Interviewer: A tyrosine on one of the target's helices meets several binder side chains at once. The target is a bacterial OmpA family protein, and the binder is a nanobody.

Target sequence: MAIKVQGYPGSRVVIDGHTDSVGSKEYNQELSVNRAKAVRDYFLTIENLINFQIEIHGYGESQPIAPNETEEGREKNRRVEIIIVP

Starting nanobody: QVQLVESGGGLVQPGGSLRLSCAASGFVDGIDRMYWVRQAPGKGPEWLSHMRLANGTTKYTDSVKGRFTISRDNAKNTLYLQMNSLKPDDTAVYYCVARERGRRRDFYWGQGTQVTVSS

Co-folded model of the target and the binder:
């Protein structure tokens, strides 16, 4: 029951981790990297993406997509984004 | 966007049980899988279990197979993790994670709930 990532062999997969603004910037930087690593490990072990170039980045709380002043906004910011570059 | 709220963590003795809940709200129709992930102090994250929302199919990592059960109440949009025979090594922050359906397949994370297994 594997979910396949759409792409060609040799494609790059960019995995960007993000947090909300709760906690220190240093803590959130580490957390965002750890989230991105978790998703990378998922792709390598569960999705079997051995032939893809995988880049990971953690941005901590620095790139919000919604206001951190509301819980709804903070939930949107707690995310990992996946970009497949052919 | 989906919203995820975990609950049910706490302190428990070895051999004990806990049931974690993850209430999902917002744009739940855009989610194709939900996961439980844990991160112990000083260790990397570990994907424990997931459920495919279309048909309820589940998978487990070997370290928890037979002890943990993932389930879902579709009427309440709530994912559960029943954890039995808990060990000190199960001490971690437990996250509910949802994956977006479609081309991007972005992952959304809850804030996490702490589980501590200690005498």
């Amino acid at each position: 029951m594997a979910i396949k990532v759409q792409g060609y062999p040799g494609s790059r997969v960019v995995i960007d981790g993000h947090t909300d603004s709760v906690g220190s910037k240093e803590y959130n930087q580490e957390l965002s990297v750890n989230r991105a690593k978790a998703v990378r490990d998922y792709f390598l072990t569960i999705e079997n993406l051995i032939n893809f170039q995988i880049e990971i980045h953690g941005y901590g709380e620095s790139q919000p997509i919604a206001p951190n002043e509301t819980e709804e906004g903070r939930e949107k910011n707690r995310r990992v984004e996946i970009i497949i570059v052919p | 966007q989906v919203q995820l709220v975990e609950s049910g963590g706490g302190l428990v003795q070895p051999g004990g049980s806990l049931r974690l809940s993850c209430a999902a709200s917002g744009f739940v129709d855009g989610i194709d899988r939900m996961y439980w992930v844990r991160q112990a102090p000083g260790k990397g994250p570990e994907w424990l279990s997931h459920m495919r929302l279309a048909n309820g199919t589940t998978k487990y990592t070997d370290s928890v197979k037979g002890r943990f059960t993932i389930s879902r109440d579709n009427a309440k949009n709530t994912l559960y993790l029943q954890m039995n025979s808990l060990k000190p090594d199960d001490t971690a922050v437990y996250y509910c994670v949802a994956r977006e359906r479609g081309r991007r397949r972005d992952f959304y994370w809850g804030q996490g709930t702490q589980v501590t297994v200690s005498s």

With each chain numbered sequentially, rather than by an antibody scheme, how do they meet?

Designer: That tyrosine is target Tyr42, contacted by binder Tyr35, Trp47, Arg99 and Phe107. The nanobody's CDR3 and the framework just after it run along the target's Arg78 to Ile82, pairing backbone with backbone. Every structure and binding effect here is a computed prediction, not a measurement.

Interviewer: How would you categorise the binder swap Asp29Leu: affinity-enhancing, reducing or neutral?

Designer: Predicted to be about neutral. This CDR1 position makes no steady target contact as aspartate or leucine, so the added hydrophobic surface seems to have no partner. The starting design remains the current lead.

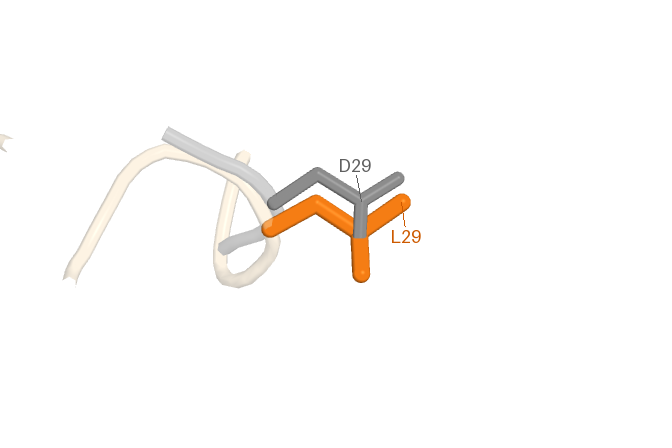
Asp29Leu, with no target residue near enough to draw; close-ups show old side chains gray, new ones orange and target residues blue. In every panel, a dashed line is a polar contact in that particular model; the text goes by what most predictions agree on, which may be fewer bonds.

Interviewer: Would Arg52Phe tighten or loosen the grip?

Designer: Loosen it, by prediction. In CDR2, Arg52 only grazes target Met1, and with phenylalanine the nanobody cannot be placed reliably. So faint a contact hardly explains the loss. The swap is dropped.

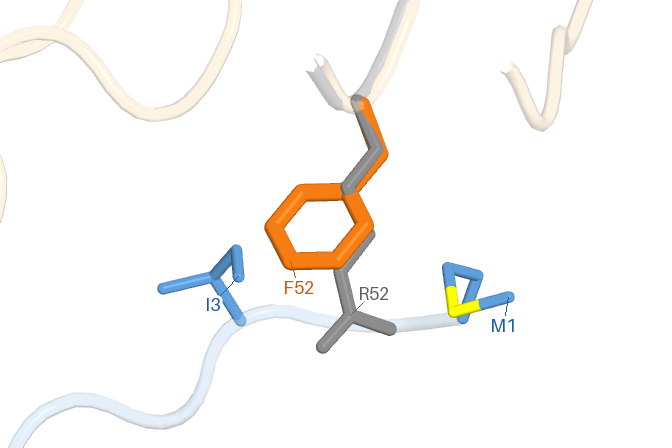
Arg52Phe, overlaid on the earlier pose, with target Met1 and Ile3.

Interviewer: Does Asp106Tyr damage the interface?

Designer: Yes, predicted binding suffers. Asp106, in CDR3, lies against target Glu81, an awkward meeting of negative charges, but it also hydrogen-bonds to the backbone of target Ile82. Tyrosine removes the charge, yet leaves the binding arrangement uncertain. Relieving that repulsion is apparently not enough, and aspartate stays.

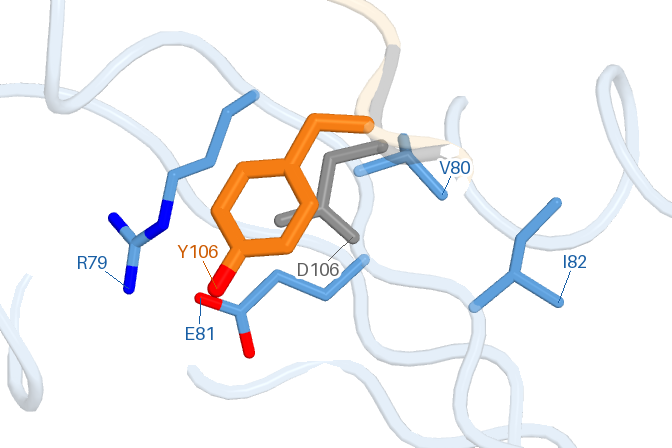
Asp106Tyr beside target Arg79, Val80, Glu81 and Ile82.

Interviewer: Is Phe107Leu expected to enhance or reduce affinity?

Designer: Expected to reduce it. This CDR3 ring nestles against target Val39, Tyr42 and Ile82 while its backbone hydrogen-bonds to that of target Val80. The leucine version has no dependable placement. Leucine is hydrophobic too, but smaller and not flat, so it may fill the space poorly. Phenylalanine stays.

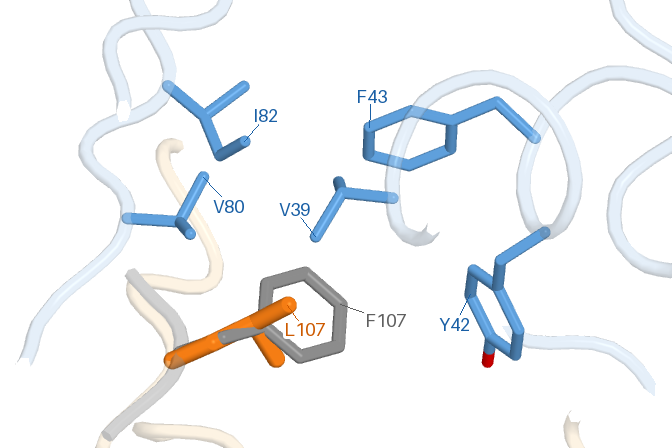
Phe107Leu, overlaid on the earlier pose, among target Val39, Tyr42, Phe43, Val80 and Ile82.

Interviewer: Does Asn55Asp together with Arg104Leu help or hurt?

Designer: It hurts, in the prediction. Asn55 in CDR2 has no lasting target contact, and Arg104 in CDR3 just brushes target Ile82. Leucine might seem a natural neighbour for isoleucine, but the modelled complex becomes uncertain. Neither swap can be blamed individually, and neither is kept.

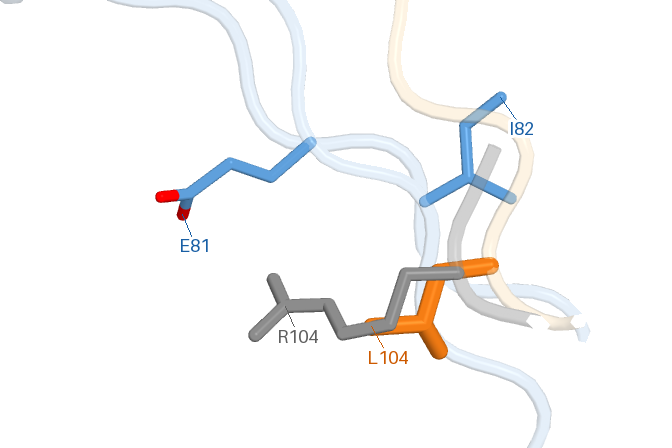
Arg104Leu near target Glu81 and Ile82.

Interviewer: How would you categorise Phe107Trp?

Designer: Affinity-reducing, as computed. Tryptophan offers a larger aromatic surface to target Val39, Tyr42 and Ile82, yet no convincing fit emerges. With leucine also losing, I infer that this spot selects for shape as well as hydrophobicity. The current lead is unchanged.

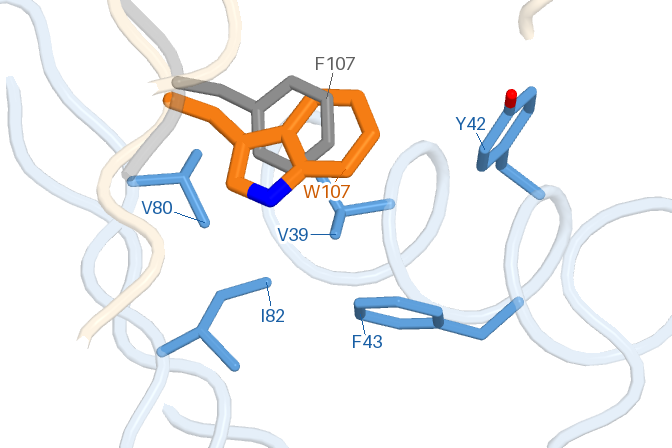
Phe107Trp among target Val39, Tyr42, Phe43, Val80 and Ile82.

Interviewer: Would Asp106Lys tighten or loosen the grip?

Designer: It is predicted to loosen it. Lysine could in principle turn the repulsion from target Glu81 into attraction, but the pose is too uncertain to show that. Like tyrosine, it replaces a side chain that bonds to the target's backbone, and opposite charge alone does not seem to compensate. It is set aside.

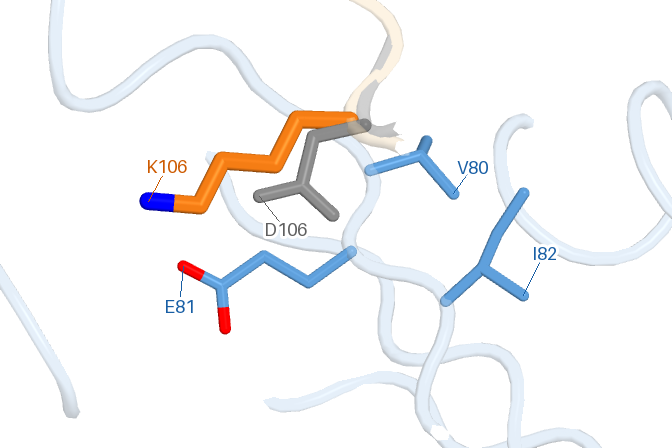
Asp106Lys beside target Val80, Glu81 and Ile82.

Interviewer: Does Lys59Phe damage the interface?

Designer: Yes, modelled binding suffers. Lys59 in CDR2 has no regular partner on the target, yet phenylalanine there leaves the nanobody without a clear position. The contacts do not explain this, and lysine stays.

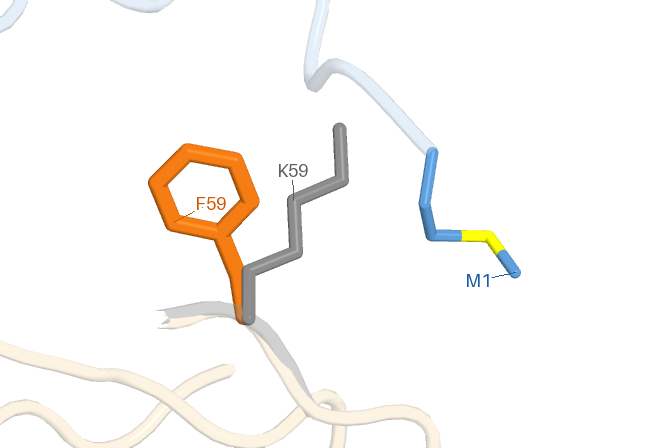
Lys59Phe, overlaid on the earlier pose, with target Met1.

Interviewer: Is Arg33Asn with Arg105Glu expected to enhance or reduce affinity?

Designer: Expected to do neither. In CDR1, position 33 gives up its contact with target Met1. In CDR3, Arg105 rests on target Ile3, whereas glutamate only skims Ile3, Val80 and Ile82.

Elsewhere, binder Gln3, Leu4 and Arg104 gain contacts with target Glu72, Glu75 and Glu81 respectively. Binder Asp106 loses its hold on Glu81 and Ile82, and binder Trp109 slips off Val80. These shifts may cancel out, and the starting design remains the current lead.

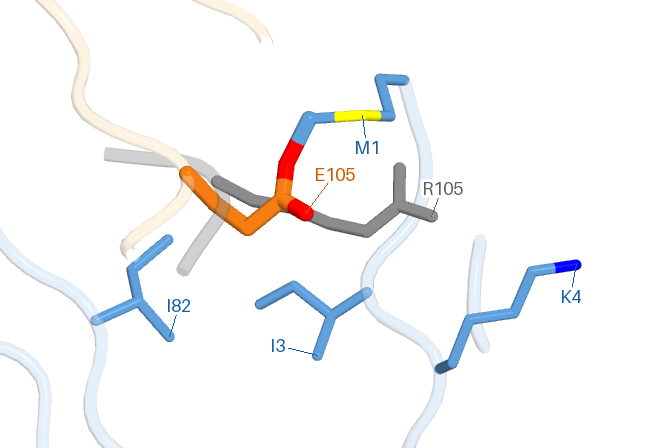
Arg105Glu near target Met1, Ile3, Lys4 and Ile82.

Interviewer: Does Phe107Leu with Tyr108Arg help or hurt?

Designer: It is predicted to hurt. The pair removes neighbouring CDR3 rings, one against target Val39, Tyr42 and Ile82, the other against target Arg79, and no reliable complex results. Arginine beside Arg79 could be repelled, but Phe107Leu already loses alone, so the second swap's share is unknown. Both are dropped.

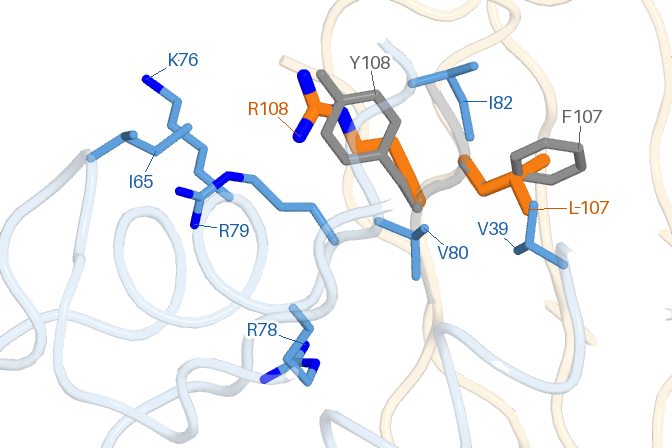
Phe107Leu and Tyr108Arg, overlaid on the earlier pose, with target residues including Val39, Lys76, Arg79 and Ile82.

Interviewer: How would you categorise Tyr108Trp?

Designer: Predicted to be affinity-reducing. Tyr108 lies against target Arg79, and aromatic rings often pair well with arginine. Tryptophan keeps that chemistry, but the placement becomes doubtful, perhaps because the bulkier ring fits badly. Tyrosine stays.

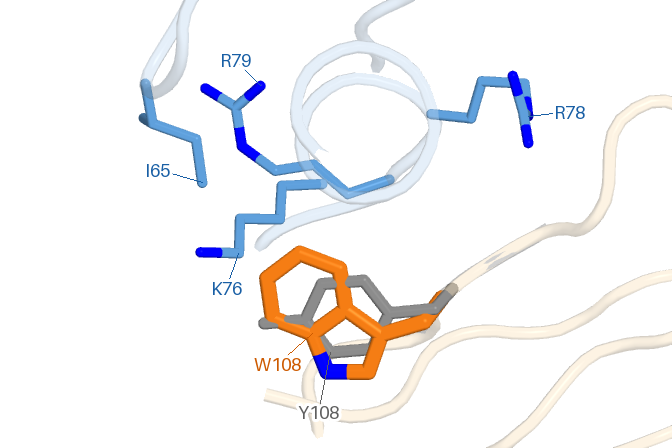
Tyr108Trp near target Ile65, Lys76, Arg78 and Arg79.

Interviewer: Would Asp32Thr with Asp106Arg tighten or loosen the grip?

Designer: Tighten it, by prediction, and this becomes the current lead. Position 32 in CDR1 has no steady target contact before or after. Arg106 gives up aspartate's hydrogen bond to target Ile82, but replaces the repulsion from Glu81 with a salt bridge. Binder Gln3, Leu4 and Trp109 also gain packing against target Glu72, Glu75 and Arg78 respectively.

The salt bridge is a tempting explanation, but lysine loses at this position. Arginine's broader, multiply hydrogen-bonding tip may matter, or Thr32 may contribute indirectly. This step cannot separate them.

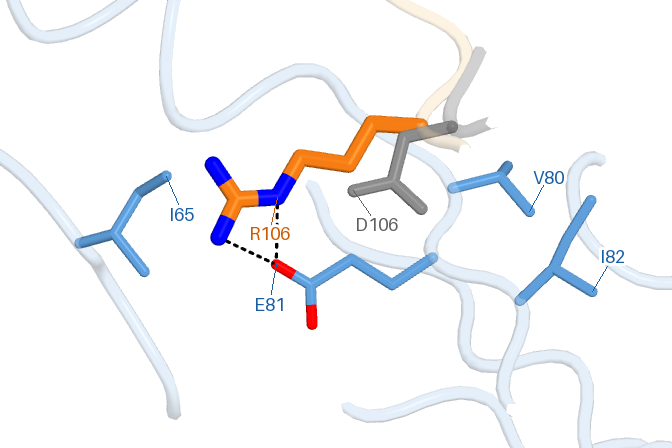
Asp106Arg with target Ile65, Val80, Glu81 and Ile82.

Interviewer: Does Phe107His damage the interface?

Designer: Yes, predicted binding suffers badly. In the current lead, Phe107 touches target Phe43 as well as Val39, Tyr42 and Ile82. Histidine keeps a flat ring, but a smaller, polar one, and the complex is no longer well defined. It probably suits these oily neighbours poorly, and it is dropped.

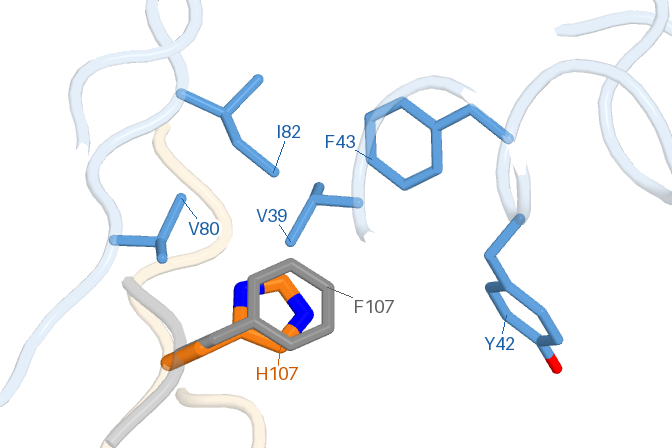
Phe107His among target Val39, Tyr42, Phe43, Val80 and Ile82.

Interviewer: On the current lead, is Tyr108Trp expected to enhance or reduce affinity?

Designer: Expected to reduce it. Tyr108 now leans on target Lys76 as well as Arg79, and tryptophan again yields no trustworthy arrangement. Losing in both backgrounds suggests that the larger ring itself is the problem. Tyrosine stays.

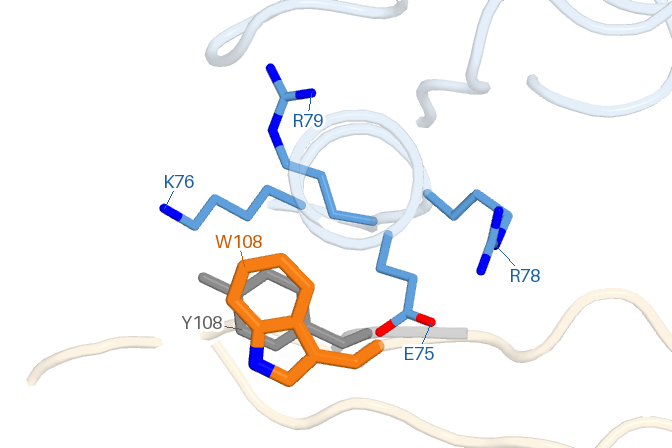
Tyr108Trp near target Glu75, Lys76, Arg78 and Arg79.

Interviewer: Does Arg105Thr help or hurt?

Designer: It is predicted to help, and is carried forward. Arg105 lies against target Ile3 and Ile82 and hydrogen-bonds to the backbone of Lys4. Threonine keeps the Ile82 contact and forms a backbone-to-backbone hydrogen bond with it. Its branched side chain favours an extended strand, so it plausibly helps lengthen the pairing beyond the bond between binder Phe107 and target Val80.

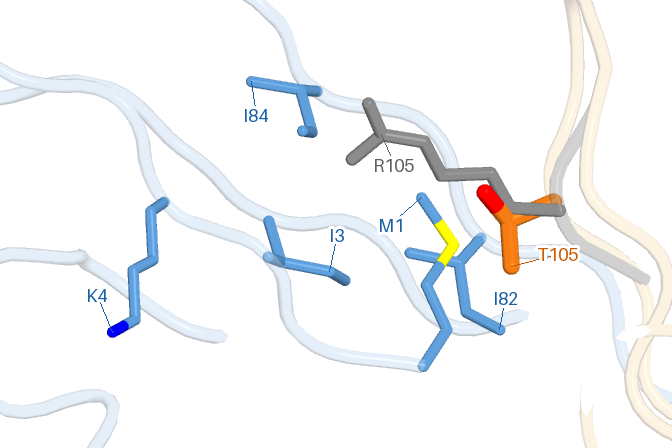
Arg105Thr with target Met1, Ile3, Lys4, Ile82 and Ile84.

Interviewer: How would you categorise Arg99Leu?

Designer: Strongly affinity-enhancing, as computed, making this the current lead. Arg99 in CDR3 touches target Met1, hydrogen-bonds to its backbone and to Tyr42, and forms a salt bridge with target Glu47. Leucine makes no steady target contact, and binder Arg33 loses its own salt bridge to Glu47.

The contacts therefore do not explain the gain. Leucine might help CDR3 settle into a suitable shape, but that is conjecture.

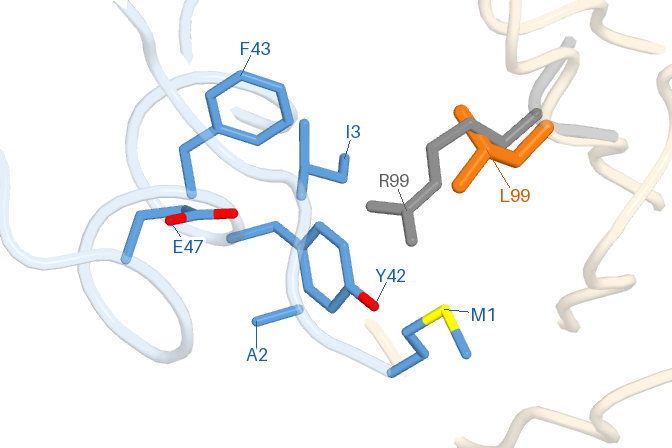
Arg99Leu near target Met1, Ala2, Ile3, Tyr42, Phe43 and Glu47.

Interviewer: Would Glu100Leu with Thr105Leu tighten or loosen the grip?

Designer: Loosen it sharply, in the prediction. Position 100 in CDR3 stays without a steady target contact. Leu105 retains threonine's contacts here, with target Ile3 and Ile82, including the backbone bond, and adds Phe43. Binder Arg33 also reaches Ile3. Extra contact evidently need not mean improvement. Losing threonine's strand preference or Glu100's charge might be responsible, but neither swap is isolated. Both are dropped.

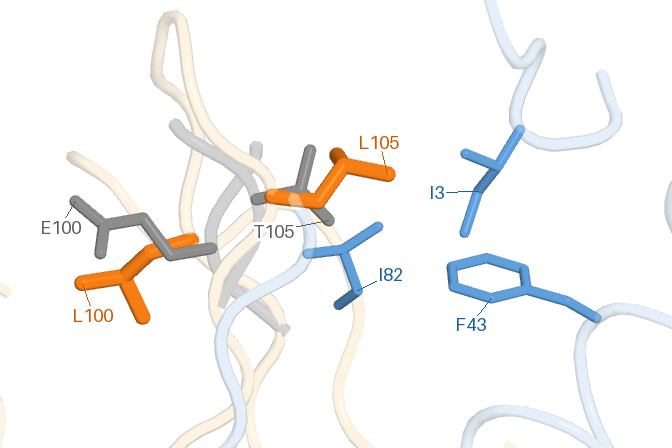
Thr105Leu and Glu100Leu, with target Ile3, Phe43 and Ile82.

Interviewer: Which design comes out best overall?

Designer: The one carrying Asp32Thr, Arg99Leu, Arg105Thr and Asp106Arg. It is predicted to bind far better than the start, with a confidently modelled interface.

Its sequence: QVQLVESGGGLVQPGGSLRLSCAASGFVDGITRMYWVRQAPGKGPEWLSHMRLANGTTKYTDSVKGRFTISRDNAKNTLYLQMNSLKPDDTAVYYCVALERGRRTRFYWGQGTQVTVSS

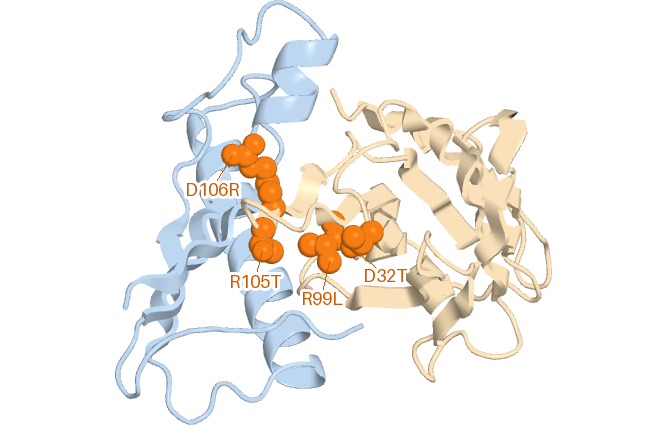
The whole final complex, with the target pale blue, the binder pale orange and the changed side chains as orange spheres.

Interviewer: What does this target want from a binder?

Designer: The predictions favour a strand running along its edge, with binder Thr105, Phe107 and Trp109 bonding backbone to backbone with target Ile82, Val80 and Arg78. Position 107 does best with phenylalanine, against target Val39, Tyr42, Phe43 and Ile82. Compact, branched threonine suits 105, and tyrosine suits 108, beside target Lys76. Arginine at 106 pairs with target Glu81 despite nearby Arg79, though its gain comes only alongside Thr32. Leucine beats arginine at 99 without a steady contact of its own.

On the helix, binder Arg33 and Tyr35 hydrogen-bond to target Tyr42, while framework Pro45 and Trp47 cover the stretch around target Ala38. Of these, only position 33 is varied.

The predictions argue against leucine, tryptophan or histidine at 107, tryptophan at 108, tyrosine or lysine alone at 106, phenylalanine at 52 or 59, and leucines at 100 and 105 together. They favour backbone pairing and a close fit over simply adding hydrophobic bulk.